# Shaping a nanobody against a Flavobacterium DUF4142 protein

The nanobody covers a mostly helical surface on a DUF4142 domain-containing protein from Flavobacterium, where leucines lie among charged side chains beside a short loop. Every structure and binding outcome here is a computed prediction, with no affinity measurement behind it.

Target sequence: MASCSNQENKYTNFFYKMESAPEEPIIDFSTIDCLNESNQKAIELSSKSLRLTTDLKTLELLLKIKRDHKKINSDFKRLTNDNLIIIPKPIYNIDVSNDTIHHQKPEFVILKKLQTEIKNQITSFDIIEKKTKNNDFKLFAIQSKRILNDNNEALKTLLSS

Starting nanobody: DVQLQESGGGSVQAGGSLTLSCTASGLNFNYYWMGWYRQAPGKERELIATIDGDGKALYKDSVQGRFIITRDNTGDNTKSTVTLQMNRLKPEDTAVYYCNTEPPFSVDETWGQGTRVTVSS

This is the structural model for those sequences.
Amino acid sequence: MASCSNQENKYTNFFYKMESAPEEPIIDFSTIDCLNESNQKAIELSSKSLRLTTDLKTLELLLKIKRDHKKINSDFKRLTNDNLIIIPKPIYNIDVSNDTIHHQKPEFVILKKLQTEIKNQITSFDIIEKKTKNNDFKLFAIQSKRILNDNNEALKTLLSS
Amino acid sequence: DVQLQESGGGSVQAGGSLTLSCTASGLNFNYYWMGWYRQAPGKERELIATIDGDGKALYKDSVQGRFIITRDNTGDNTKSTVTLQMNRLKPEDTAVYYCNTEPPFSVDETWGQGTRVTVSS
Repeated sequence: MASCSNQENKYTNFFYKMESAPEEPIIDFSTIDCLNESNQKAIELSSKSLRLTTDLKTLELLLKIKRDHKKINSDFKRLTNDNLIIIPKPIYNIDVSNDTIHHQKPEFVILKKLQTEIKNQITSFDIIEKKTKNNDFKLFAIQSKRILNDNNEALKTLLSS
Repeated sequence: DVQLQESGGGSVQAGGSLTLSCTASGLNFNYYWMGWYRQAPGKERELIATIDGDGKALYKDSVQGRFIITRDNTGDNTKSTVTLQMNRLKPEDTAVYYCNTEPPFSVDETWGQGTRVTVSS
């Protein structure tokens, strides 16, 4: 199945085949799909990291990140439902086995993947903020980016030696 | 909806011991992770000890070696009881102690009333 980073050609062809729409959507379908996938991955990666950590400061950060992502997910579902936007179920896996075997501790690998997903979310929200004409989605994107930037900075600090 | 009940607080002289208890119950509540927090007057609430469903415990450095978190080992996850055995108490341990499962949202938090611990020098 395609990941968020590989979606451009798939979604362009899909929308073209379904029928041309005369109006711009509130949010591009590819952005919705990427954001939903990255958010779910971040929740799962936070949960995996919680089970591995032996440091209370790291545990506190991960609990906050997980809570922040659950809130973002809940708000996103509410806004998309209110605007009759269909969110497809994401299909993905989170593979850490090769990285763990060859190079790095499992906790570090999972935290790096979590940071990558958070950066992907920030990019998706930046697209939404800049392109949407819907004020509720624009405000949601601005607020979510602020929260996610805080998450990213805290992870960056944790991951630096 | 979650109900959190803390108990076991009281006044004790420095060097003494107290055992706190927390019962968590409710529908759709995740009991895999449980934690103890404390809030001293004028300070932020802080996480001091956690225990997960596998029995792994983590402690803040200031309480490591003095506090022991345990949970009910009956295996019933619909109602959960955790305890905090506090030994060799110091005046700086004076606070209201709270338990919770997953950390509350930064805006909308659900907490019990807490249990007050006072340690005299």

Numbering runs sequentially along each chain, without an antibody scheme. All replacements are in the binder, and each mutant is compared with the parent, the best design so far.

## W33L, D52N and G53D

What follows from replacing Trp33 in CDR1 and two CDR2 residues?

Prediction: Binding is predicted to get a large boost, and this mutant becomes the parent. Trp33 lay against target Leu59 and Leu63; the smaller leucine keeps only Leu59. Asn52 and Asp53 now graze target Arg51. The binder shifts, its Tyr31 meeting target Arg51 and its Tyr37 hydrogen-bonding to target Arg67. Reseating may explain the gain, though no single replacement can be credited.

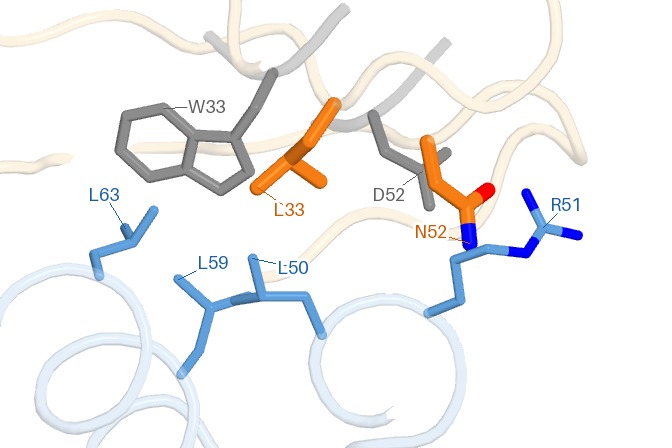
W33L and D52N near target Arg51, Leu59 and Leu63, with old side chains gray, new ones orange and target residues blue. Here and below, any dashes link polar atoms that lie close in one sampled model; a bond that most other predictions lack is treated as absent in the text.

## D53E, E102D and P103S

How do two swaps between acids fare alongside a serine in CDR3?

Prediction: They are predicted to diminish binding, so the parent stays. Glu53 forms a salt bridge with target Arg51. The shorter Asp102 keeps its bridge to target Lys66 but no longer packs there or on Leu63, and Ser103 moves a backbone hydrogen bond from target Lys66 to Lys70. Lost packing may outweigh the added charge pairing.

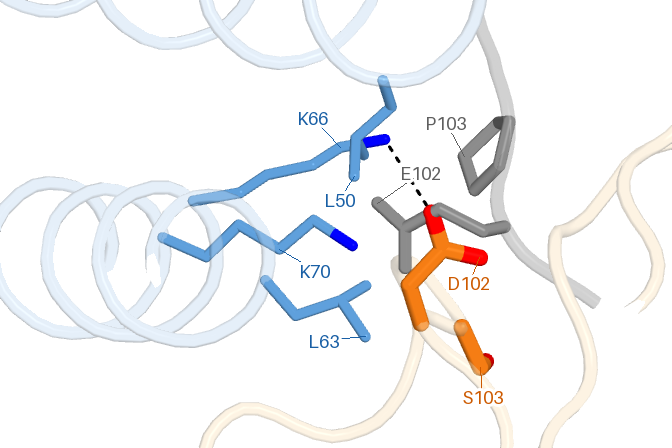
E102D and P103S beside target Leu63, Lys66 and Lys70.

## E102V

What if CDR3 carries valine in place of Glu102?

Prediction: This replacement is predicted to boost binding and joins the parent. Valine gives up the salt bridge to target Lys66 while still packing against that residue and Leu63. A leucine and the hydrocarbon stem of a lysine probably suit a nonpolar neighbor better than a charged one.

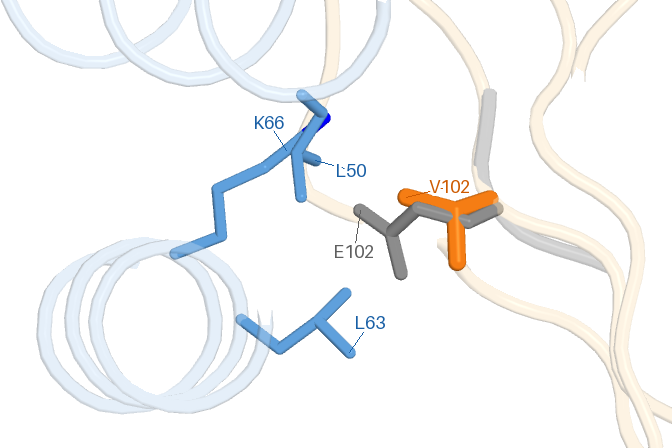
E102V with target Leu50, Leu63 and Lys66.

## Y59F, P103H and V107R

What do phenylalanine in CDR2 and histidine and arginine in CDR3 bring?

Prediction: Expected binding is greatly diminished. Phe59, like the tyrosine, only brushes target Leu56, while His103 loses a backbone hydrogen bond to target Lys66. Val107 rested on target Ile43, His69 and Lys70; arginine keeps just Lys70 and approaches Lys77, which may repel it.

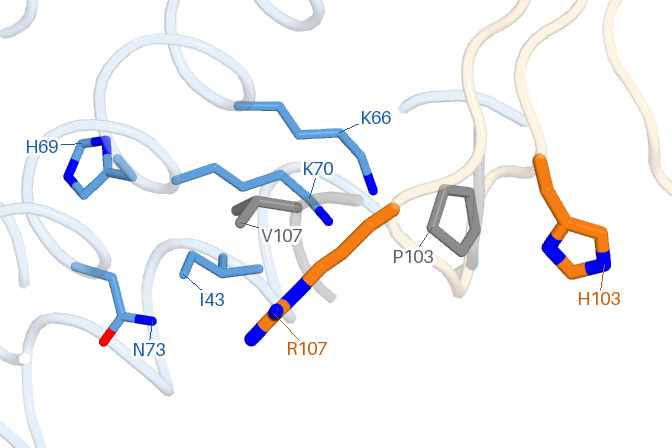
V107R and P103H near target Ile43, Lys66, His69 and Lys70.

## K56I, P104L and V107T

How does the parent respond to these changes across CDR2 and CDR3?

Prediction: The mutant is predicted to diminish binding. Ile56 loses the lysine's light contact with target Arg51 through Thr54, and Thr107 lets go of target His69. Leu104 adds packing on target Ser47 and Arg51, but the binder's Asn52 and Pro103 lose hydrogen bonds, which may offset it.

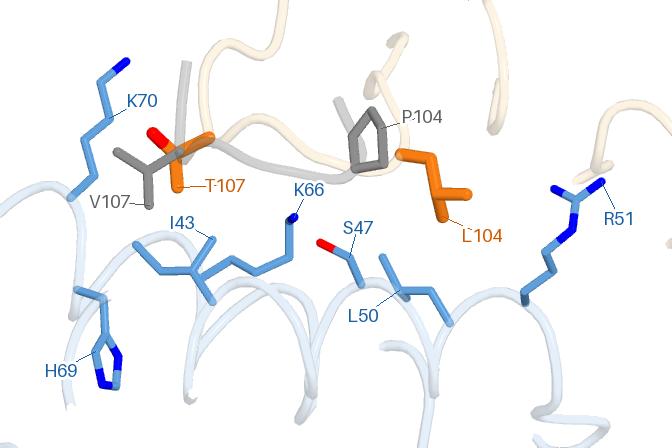
V107T and P104L among target Ile43, Ser47, Arg51 and His69.

## F105V

What happens when Phe105 in CDR3 shrinks to valine?

Prediction: Diminished binding is predicted. Phenylalanine packed on target Glu44 and made a backbone hydrogen bond with Gln40. Valine does neither, forming a backbone bond with target Lys66 instead. The larger side chain probably helps the loop reach this edge of the site.

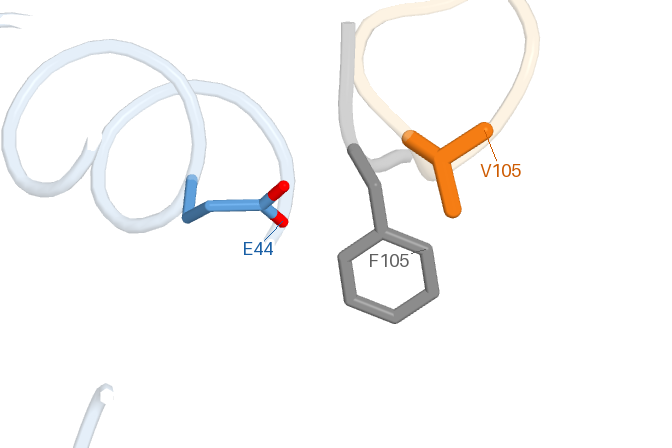
F105V beside target Glu44.

## V107T

What does threonine at CDR3 position 107 do alone?

Prediction: Binding is predicted to stay about level, and the parent is kept. Similar in shape to valine, threonine still rests on target Ile43 and Lys70, losing only His69. This suggests that the earlier triple mutant suffered mainly from K56I, P104L or their combination.

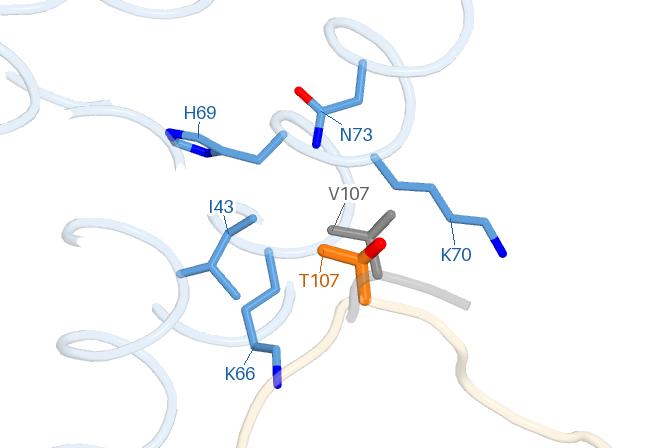
V107T near target Ile43, His69 and Lys70.

## Y31W, F105Y and E109T

What comes of enlarging aromatics in CDR1 and CDR3 while removing an acid?

Prediction: The set is predicted to diminish binding sharply. The binder shifts, and none of the new residues holds a steady contact. Gone are Tyr31's packing on target Arg51, Phe105's contacts with target Gln40 and Glu44, and Glu109's salt bridge to target Arg67. Losing several separate footholds is a likely cause.

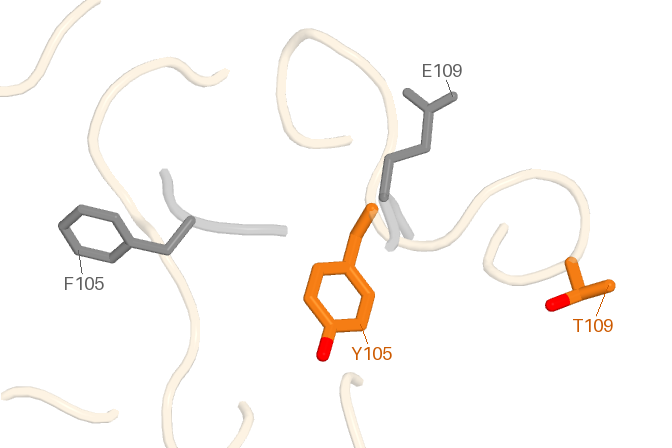
F105Y and E109T, with the old binder laid onto the new pose and no target residue close enough to draw.

## Y31K, P103N and E109W

How does lysine in CDR1 fare with asparagine and tryptophan in CDR3?

Prediction: Modelled binding is much diminished. The pose moves, with Lys31 leaving target Arg51 and Asn103 losing the backbone bond to target Lys66. Trp109 finds target Leu63 but gives up the salt bridge to Arg67, seemingly a poor exchange on this basic surface.

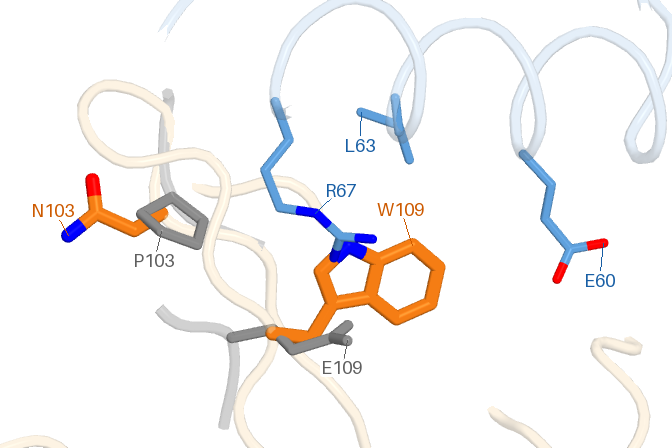
E109W and P103N near target Glu60, Leu63 and Arg67, with the old binder laid onto the new pose.

## Y31F, N52Y and L58R

What is the effect of these replacements in CDR1 and CDR2?

Prediction: Together they are predicted to diminish binding. Phe31 stays against target Arg51, and Tyr52 adds packing there and a hydrogen bond to the backbone of target Leu50. Arg58 bonds to the backbone of target Thr53 but loses leucine's packing on Thr53 and Leu56. A charge may fit poorly beside these target leucines.

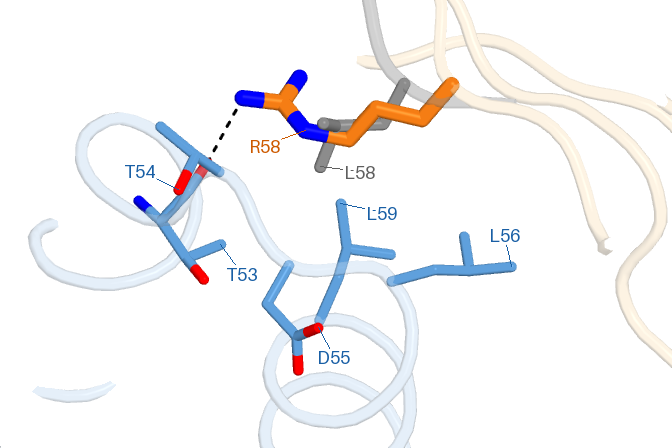
L58R against target Thr53, Thr54, Leu56 and Leu59.

## Y31R, V102A and P103R

What about arginines in CDR1 and CDR3, plus alanine at 102?

Prediction: These are expected to diminish binding substantially. Arg31 only skims target Arg51, where tyrosine packed. Ala102 loses target Leu63 and scarcely reaches Lys66, although Arg103 keeps its backbone bond to that lysine. Less packing and more positive charge may both contribute.

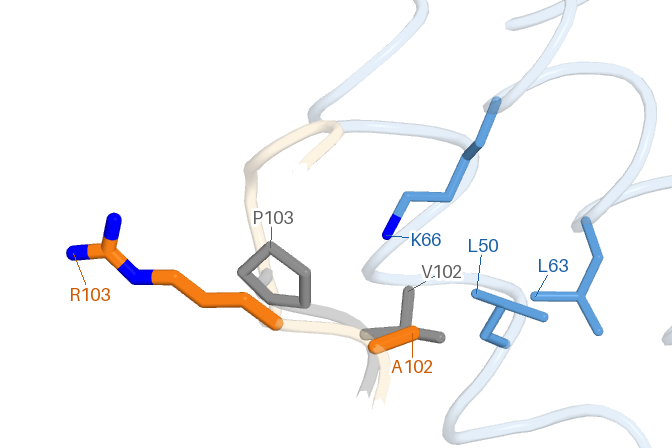
V102A and P103R by target Leu50, Leu63 and Lys66.

## D53F, L58V and P104K

What results from two nonpolar replacements in CDR2 and a lysine in CDR3?

Prediction: The models show binding heavily diminished. Phe53 packs on target Arg51 where the parent's Asp53 now shows a salt bridge, and the binder's Asp54 loses its bridge too. Lys104 brings a like charge near that arginine, while Val58 loses target Thr53. The charge balance around Arg51 is a plausible culprit.

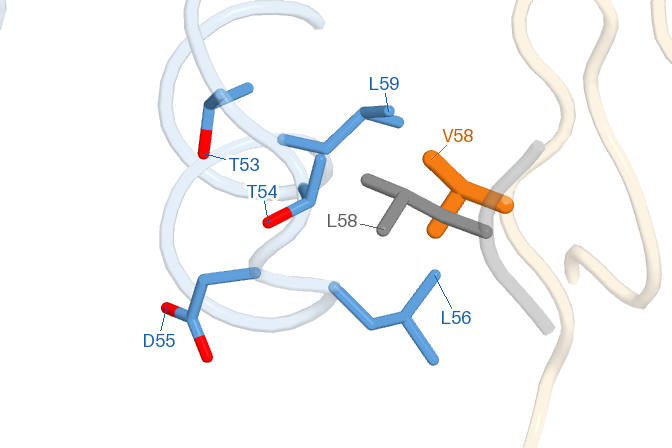
L58V beside target Thr53, Thr54, Leu56 and Leu59.

## K56Q, P103T and V107Y

How do glutamine in CDR2 and threonine and tyrosine in CDR3 compare?

Prediction: Predicted binding is essentially unchanged, so the parent stands. The pose shifts, leaving Gln56 and Thr103 without steady contacts. Tyr107 trades valine's partners for packing on target Ser47, Leu50 and Lys66 and a hydrogen bond to Arg51. Gains and losses appear to cancel.

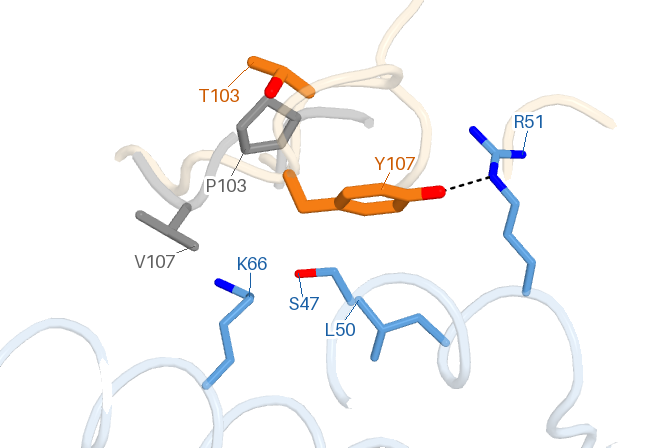
V107Y and P103T near target Ser47, Leu50, Arg51 and Lys66, with the old binder laid onto the new pose.

## K56T

What if Lys56 in CDR2 alone becomes threonine?

Prediction: The change is predicted to diminish binding. Threonine loses the glancing contacts with target Arg51 through Thr54. The binder's Asp54 also loses its salt bridge to target Arg51, and its Lys60 leaves target Leu56, so Lys56 may help position its neighbors.

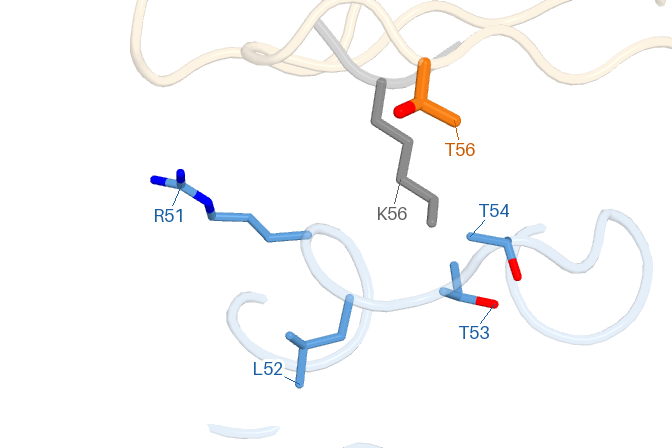
K56T near target Arg51, Leu52, Thr53 and Thr54.

## M34V

How does valine fare in place of Met34 in CDR1?

Prediction: It is expected to diminish binding. Neither side chain steadily touches the target, so direct contacts offer no explanation. The binder's Tyr31 loses target Arg51 and its Phe105 loses the bond to target Gln40, perhaps because methionine supports the loops from within.

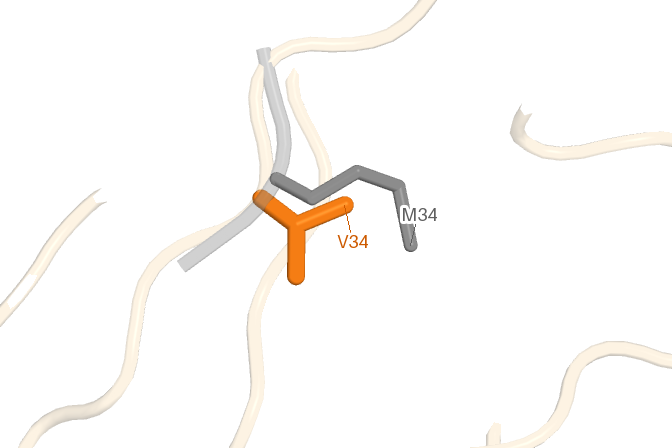
M34V, with no target residue close enough to draw.

## V107E

What does an acid at CDR3 position 107 do?

Prediction: Little change in binding is predicted, and valine stays. Glutamate exchanges packing on target Ile43, His69 and Lys70 for a backbone hydrogen bond with Lys70, with no salt bridge. Neighboring backbone bonds rearrange, suggesting an adaptable stretch of loop.

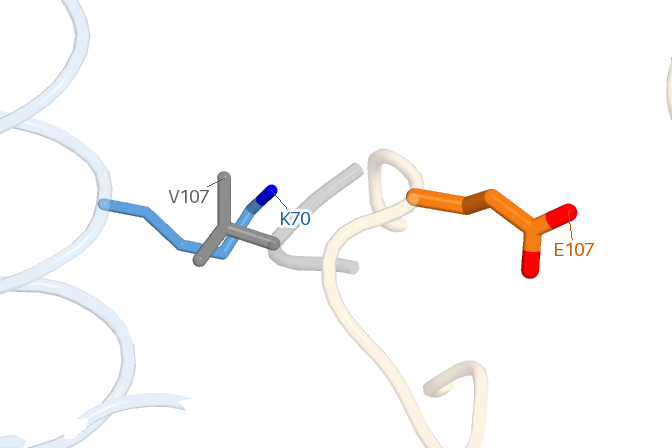
V107E beside target Lys70, with the old binder laid onto the new pose.

## L33D, K56R and L58I

What follows from aspartate in CDR1 with two conservative CDR2 swaps?

Prediction: Binding is predicted to diminish severely. The mutant cannot be placed reliably on the target, so its contacts are unknown. In the parent, Leu33 rests on target Leu50 and Leu58 on target Thr53, Thr54, Leu56 and Leu59. A charge beside Leu50 could be costly, but that remains conjecture.

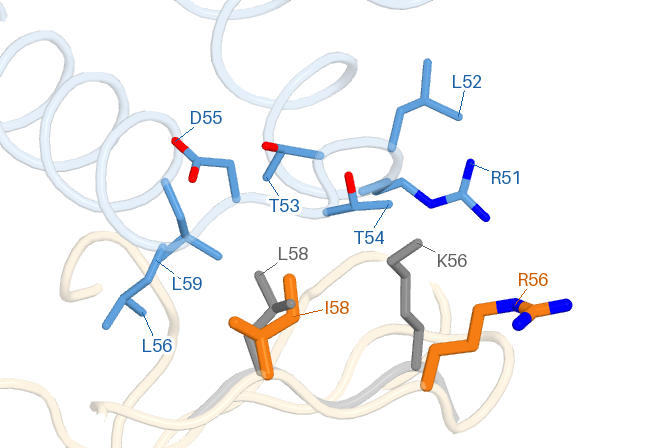
L58I and K56R near target Arg51, Thr53, Leu56 and Leu59, with the mutant laid onto the parent's pose.

## T50D, P104R and S106N

How does an acid in CDR2 combine with arginine and asparagine in CDR3?

Prediction: This combination is predicted to diminish binding. Asp50 packs on target Leu59, as threonine did. Arg104 loses the backbone bond to target Ser47 and sits near Arg51, while Asn106 loses the one to target Lys66. Repulsion and a loosened loop may share responsibility.

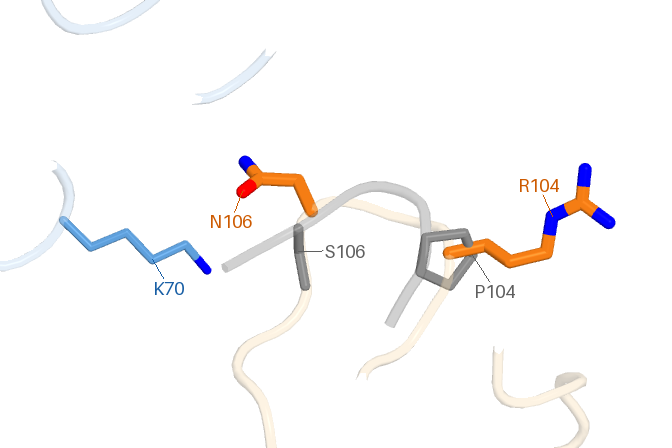
P104R and S106N near target Lys70, with the old binder laid onto the new pose.

## What this target wants from a binder

The best design carries W33L, D52N, G53D and E102V. It is predicted to bind far better than the starting nanobody, with moderate confidence in the modelled interface.

Final nanobody: DVQLQESGGGSVQAGGSLTLSCTASGLNFNYYLMGWYRQAPGKERELIATINDDGKALYKDSVQGRFIITRDNTGDNTKSTVTLQMNRLKPEDTAVYYCNTVPPFSVDETWGQGTRVTVSS

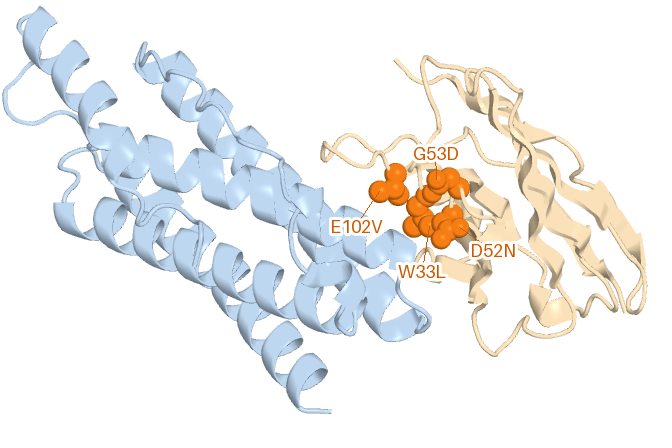
The final complex, with the target pale blue, the binder pale orange and side chains that differ from the start as orange spheres.

The predictions favor surrounding target Arg51 with an aromatic at binder position 31, a hydrogen-bonding residue at 52 and acids at 53 and 54. Target Arg67 pairs with the binder's Tyr37 and Glu109. The target's leucines appear to want medium-sized nonpolar partners: Leu33 on Leu50, Leu58 on Leu56 and Leu59, and Val102 on Leu63.

Single replacements support valine at binder position 102 and keeping Phe105, Lys56 and Met34, while position 107 tolerates threonine or glutamate. The remaining preferences rest on contacts and combined replacements, so they are less certain. They argue against adding positive charge near the target's arginines and lysines, placing charge against its leucines, or removing the acids that pair with Arg51 and Arg67.